Scientist: How does a small helical binder grip a surface that mixes greasy and aromatic side chains with histidines and charges? That is the problem posed by this site on a methyltransferase FkbM domain-containing protein from Cyclobacteriaceae.

The target sequence is: MLHLLKPYFYRRFKTSFSKSGEDIQLWQLLKKSHGTYVDVGGHHPIFSSNSYYFYIRGWRGIVVEPNPAFEILHKRIRPNDFFFSGGMAGQEGEMEYFMLDSDERNSFLEKHLENSDLNNRITSKKSISVRTLSQICSQFLGNDPSIDFMTIDVEGMEKEVLVGNDWSKFRPKYILLESHLPIEQELNGELSDIMADRKYHLIGKTLQGHYLGTLWFRANEVHF

The starting minibinder is: MEPKTFKELVKEIVKILREELEKRGGKPSSSLKQIARYLKEELKERGYDESEYEELFREILGN

Predicted starting complex, target first:
């Protein structure tokens, strides 16, 4: 009997789209048939996405991606999301976006690229529209400010993204932030301090390799 | 929305690439090149035979 059900079980459990299973973990934590996400630095709409797992299960949300190459894929594959082709910062404007021969390390921060081998690989610079999280959330969420999770992977602009939100109004239950530091440093680091000031607490870190990974925060008002 | 297999997702992406290339008279934008390059790498990393789409990759990436 059970071996006849194996294809059924594999179909139900076999697909994570995130880099390290974050989507499956979020699903287990949230246990909801539908909900709302905010995906800042969404990149590809399917591959290495923390939100695609939810999209195909009827969730919808906001996706923000400064690399314009992925706009058409997002609009064609994920038409029910609100897609902003641009960046997130502490205030509205334009910023220089530095592009490489590989799009995995594109950044608004020339300093970030100069401190690595990536600087030799810059192929172009492009002026990109930027807005604040509070502006985008106000536009999309309207009178229903509920957000189940937010994920931010913006290659060193995490602090600026966080500063741009109205935390009295737009409060995700879970926040996932890209991390490049040892866990010991993150426990006492700037990101943890910023999140603690906003009444979130660190609940863990998932790894992609060495120190690269994702920090997990939960809003202090969320109960089990 | 119904779950799709990896091959079904790739076919959907390939269809989008072909349609967008046609709209541009066969002259790929830098955006199409980036999407095609990413897809080619994703196929390789997952161990899938990319030769099925070799003609498309040649048209967009120029090799």

Colleague: Its two helices lie against target loops carrying His44, Ile46 and Phe47, and a target helix carrying Ala69, Leu73 and Arg76. All structures and outcomes here come from computer prediction, with nothing measured in a lab. Each step mutates the binder and is compared with the baseline, the best design so far.

Scientist: What does R46N do, in the second helix?

Colleague: Predicted affinity falls sharply. Binder Arg46 only grazes target Phe47, yet with asparagine there is no reliable docked structure. So faint a contact doesn't explain the loss.

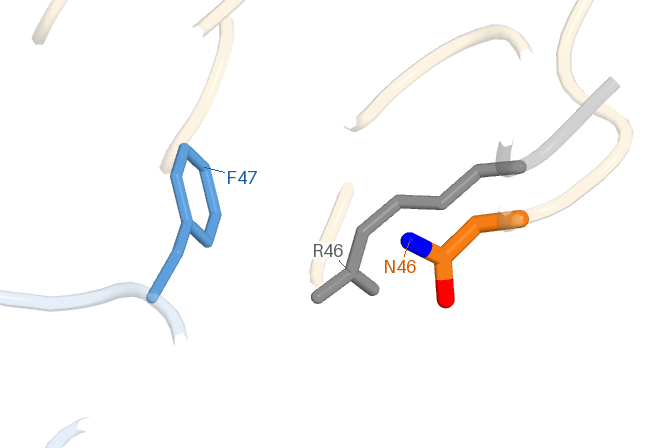
R46N near target Phe47, with the old side chain gray, the new one orange and target residues blue. Each close-up shows one of several predicted models, with close polar atoms joined by dashes; the text counts only contacts that most of the models share.

Scientist: And P3A/I13T, in the first helix?

Colleague: That also brings a steep fall in predicted affinity. Position 3 has no stable target contact either way. Binder Ile13 rests against target Phe47, whereas the smaller, more polar threonine meets Leu73 instead. Binder Glu42 also leaves Phe47, and new contacts near the binder's N-terminus don't compensate. Uncovering that ring may be the cost, though the mutations aren't separated.

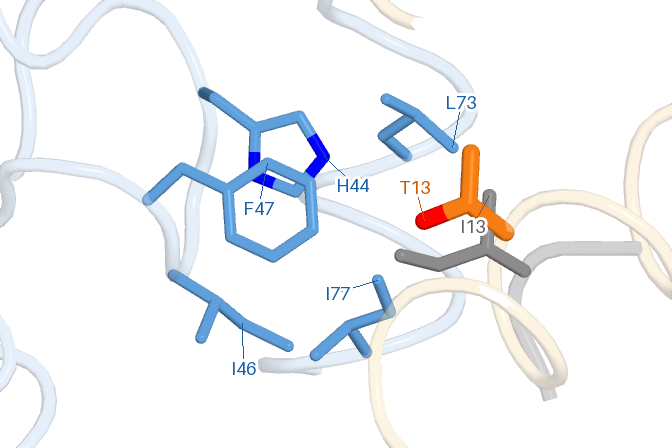
I13T with target His44, Ile46, Phe47, Leu73 and Ile77.

Scientist: How about S31N, in the second helix?

Colleague: Predicted affinity rises, and this becomes the baseline. Asparagine keeps serine's contact with target Ala69, while binder Ile35 now also reaches target Phe70. The larger side chain may seat this helix more snugly.

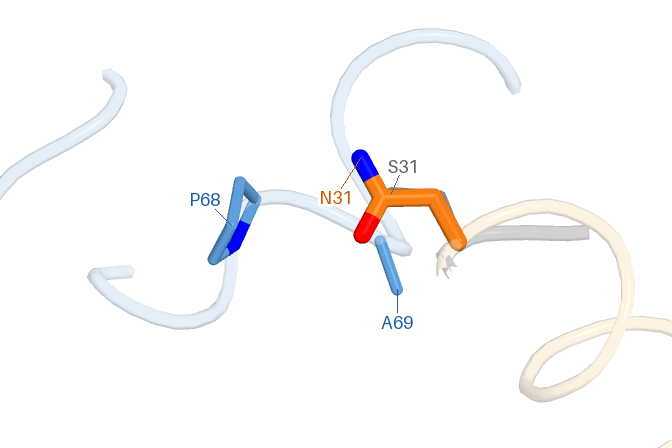
S31N beside target Pro68 and Ala69.

Scientist: What happens with I16Y/Y38F?

Colleague: Predicted affinity falls a long way, and no dependable pose remains. In the baseline, binder Ile16 nestles against target Leu73, Arg76 and Ile77, and binder Tyr38 against His43, His44 and Phe47. Tyrosine may be too bulky at 16, and phenylalanine removes a hydroxyl at 38. Either could be responsible.

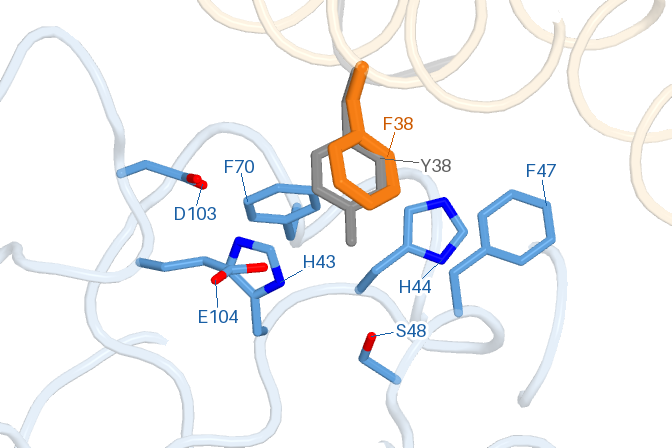
Y38F, laid onto the earlier design's pose, among target His43, His44, Phe47 and Phe70.

Scientist: What about I35R?

Colleague: The fall in predicted affinity is large. Binder Ile35 sits on a nonpolar patch formed by target Ala69, Phe70 and Leu73, and the arginine variant finds no convincing way to dock. Burying a long, charged side chain there is probably costly.

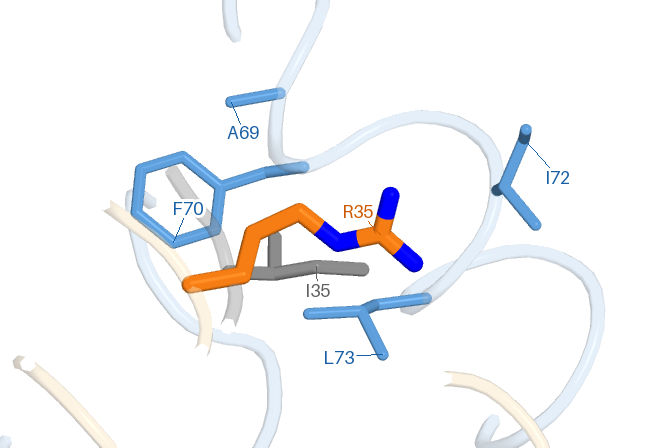
I35R facing target Ala69, Phe70, Ile72 and Leu73.

Scientist: And I35L at the same position?

Colleague: Here predicted affinity rises, so Leu35 joins Asn31 in the baseline. It touches the same target residues, Ala69, Phe70 and Leu73, so the contacts alone don't explain the gain. Leucine stays nonpolar, and its different branching may suit the patch or the binder's helix better.

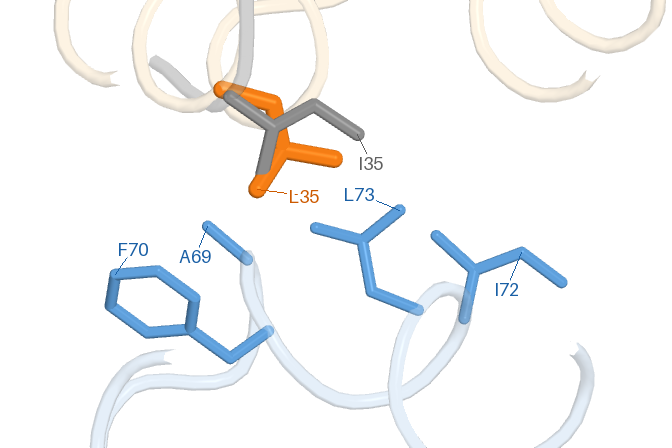
I35L facing target Ala69, Phe70, Ile72 and Leu73.

Scientist: How does Y38N fare?

Colleague: Predicted affinity holds about level, and the baseline keeps tyrosine. Binder Tyr38 now contacts target His44, Phe47 and Phe70, while asparagine retains only Phe70. The ring apparently contributes less than its contacts suggest.

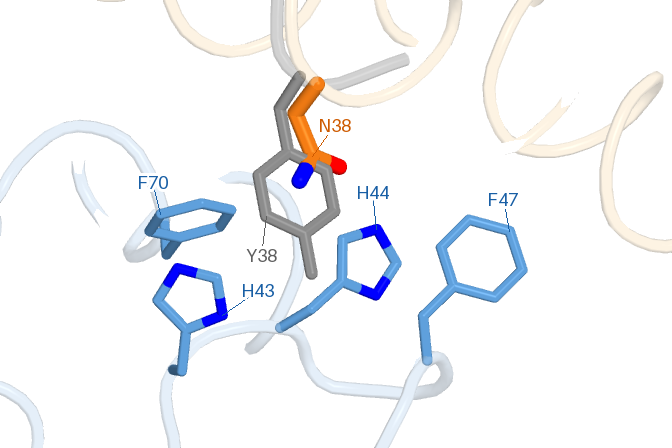
Y38N with target His43, His44, Phe47 and Phe70.

Scientist: And Y38E?

Colleague: With glutamate, predicted affinity falls. It too keeps only target Phe70, but it also brings a negative charge close to target Asp103. Since neutral asparagine loses the same contacts harmlessly, repulsion is the likelier cause.

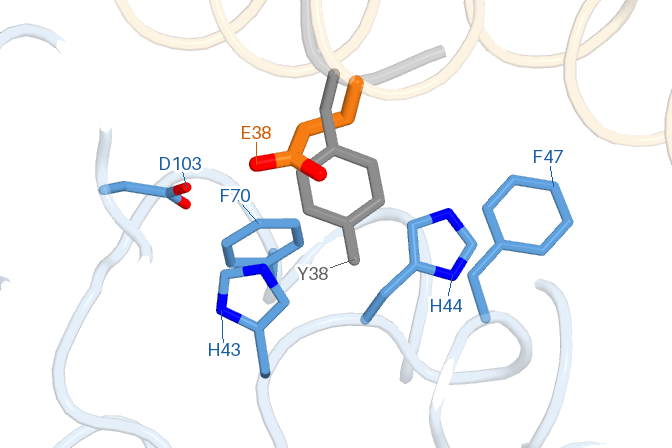
Y38E with target His44, Phe47, Phe70 and Asp103.

Scientist: What comes of E20L/E42T, one mutation in each helix?

Colleague: The pair makes predicted affinity fall. Binder Glu20 touches target Ile72 and forms a salt bridge with Arg76, and leucine preserves only the Ile72 contact. Threonine at 42 still meets target Phe47. The missing salt bridge is a plausible reason, though E42T could contribute.

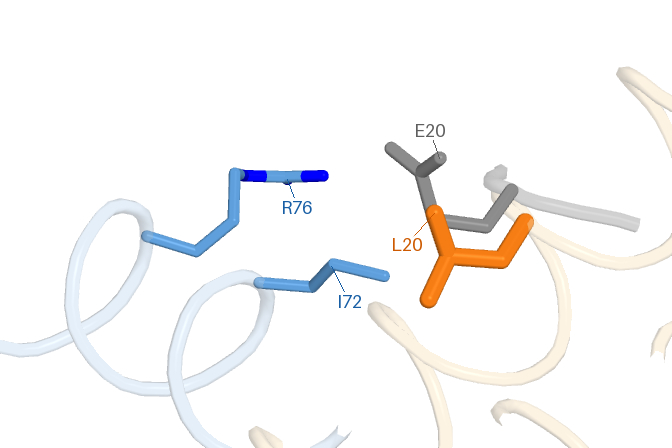
E20L beside target Ile72 and Arg76.

Scientist: What does I16R/E42S give?

Colleague: A severe fall in predicted affinity, with no trustworthy pose. Arginine would put a positive charge where binder Ile16 meets target Leu73, Ile77 and the already positive Arg76. Serine shortens a side chain that reaches target Phe47. I suspect the arginine, but it isn't tested alone.

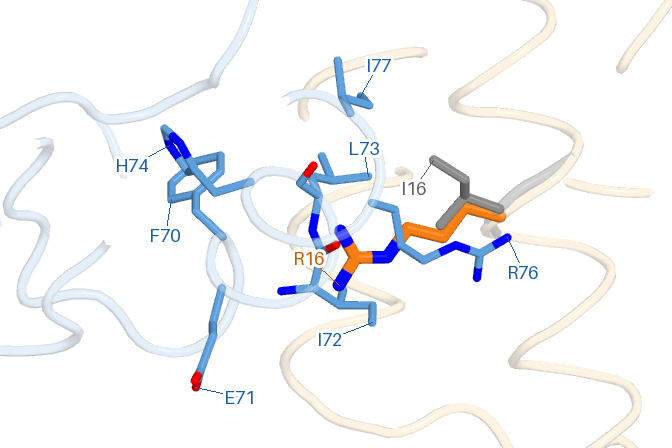
I16R, laid onto the earlier design's pose, near target Leu73, Arg76 and Ile77.

Scientist: How about L9A/E41R?

Colleague: Predicted affinity rises, and both mutations enter the baseline. In the first helix, binder Leu9 touches target Ile46 and Tyr52, whereas alanine touches Ile46 and Phe47. Binder Met1 and Thr5 gain contact with target Phe17, and Met1 with Phe47 too. In the second helix, Glu41 has no steady partner, but arginine hydrogen-bonds to the backbone of target Ser102 and forms a salt bridge with Glu104. Closer seating and better charge pairing could each help, so neither gets sole credit.

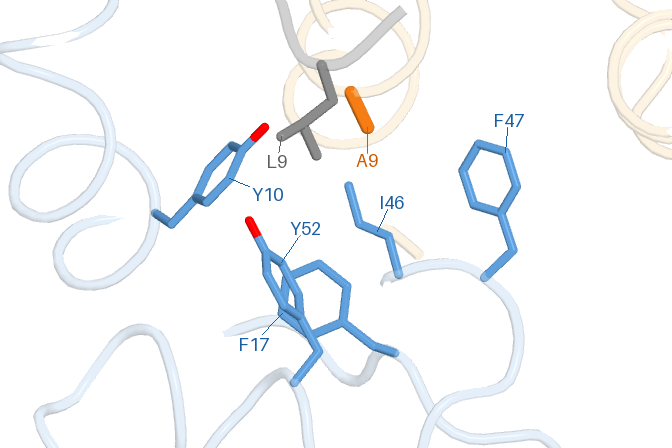
L9A among target Phe17, Ile46, Phe47 and Tyr52.

Scientist: What is the effect of T5D/E8D, early in the first helix?

Colleague: Predicted affinity falls. Binder Thr5 leans on target Thr15 and Phe17, and aspartate holds neither. Position 8 has no stable contact before or after. Binder Met1 also lets go of target Phe17 and Phe47. Despite new contacts elsewhere, this end seems to loosen, perhaps because aspartate suits neither a helix nor an aromatic neighbour.

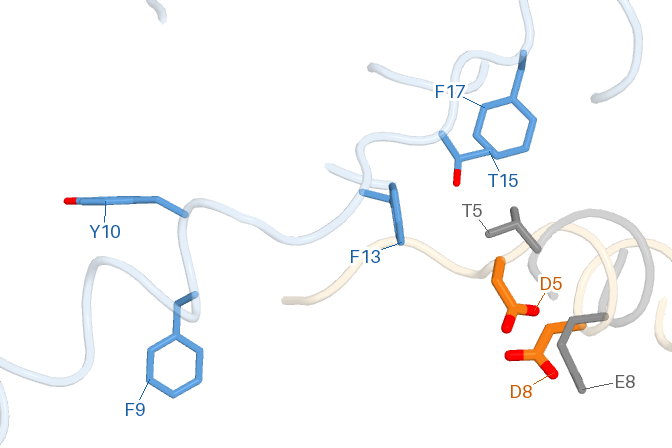
T5D/E8D near target Phe13, Thr15 and Phe17.

Scientist: And A9M/I13L?

Colleague: Again, predicted affinity falls. Methionine at 9 keeps target Ile46 but trades Phe47 for Phe17. Leucine at 13 keeps isoleucine's contacts with target His44 and Phe47 and adds Ile46, Leu73 and Ile77. However, binder Met1 and Thr5 lose target Phe17, and Met1 moves from Phe47 to Ile56. Extra bulk at 9 may displace the N-terminus, though I13L could share the blame. More contacts need not mean a better fit.

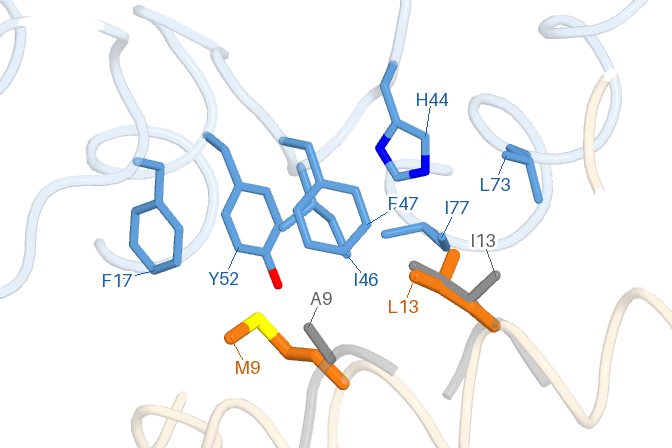
A9M/I13L with target Phe17, His44, Ile46, Phe47, Leu73 and Ile77.

Scientist: What about R37L/Y38W?

Colleague: Predicted affinity falls steeply. Position 37 has no lasting target contact as either residue. Tryptophan at 38 keeps target His44, Phe47 and Phe70 but loses His43, which tyrosine reaches in this baseline, and binder Glu42 slips off Phe47. The larger ring may crowd the site, or removing Arg37 may unsettle the binder itself.

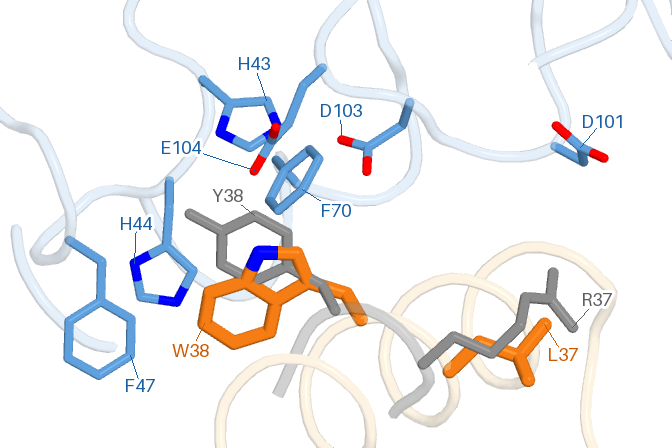
R37L/Y38W near target His43, His44, Phe47 and Phe70.

Scientist: How does E12D/E20D turn out?

Colleague: It causes a large fall in predicted affinity. Both first-helix side chains keep their charge but shorten. Binder Asp12 misses target Ile77, which Glu12 touches, and Asp20 keeps Ile72 but loses the salt bridge to Arg76. Binder Met1 and Thr5 also leave target Phe17. Reach seems to matter, although the two effects can't be separated.

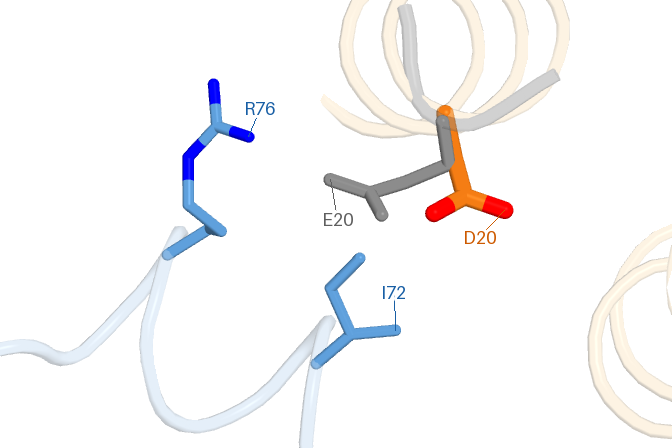
E20D beside target Ile72 and Arg76.

Scientist: Which design comes out best?

Colleague: The one carrying L9A/S31N/I35L/E41R. Its predicted affinity is far above the start's, and its interface is modelled with confidence.

Its sequence is: MEPKTFKEAVKEIVKILREELEKRGGKPSSNLKQLARYLKRELKERGYDESEYEELFREILGN

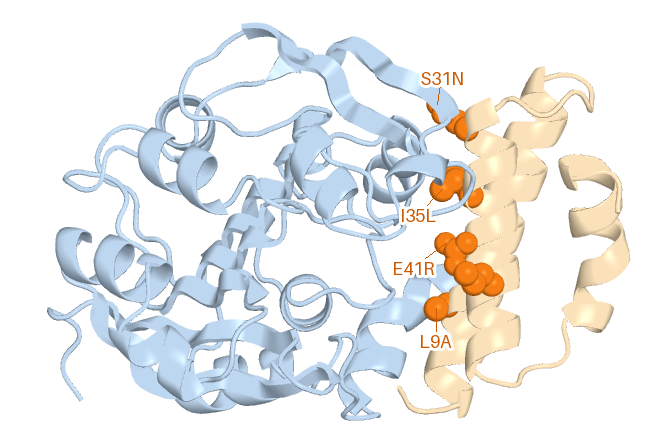
The final complex, with the target pale blue, the binder pale orange and the side chains that differ from the start as orange spheres.

Scientist: So what does this target want from a binder?

Colleague: The predictions favor a well-fitted nonpolar centre. Binder Phe6, Ala9 and Ile13 cover target Phe47, Ile16 meets Leu73 and Ile77, and Leu35 fills the patch at Ala69 and Phe70, with Asn31 alongside. Around the edge, they favor long, complementary charges: binder Glu19 and Glu20 for target Arg76, and Arg41 for Glu104. Binder Met1 and Thr5 are best kept against target Phe17, and position 38 accepts tyrosine or asparagine.

They disfavor arginine at binder position 35, glutamate at 38 and asparagine at 46. Less certainly, because these mutations come in pairs, they also disfavor bulk at 9 and 16, threonine at 13, tryptophan at 38, and aspartate at 5, 12 and 20.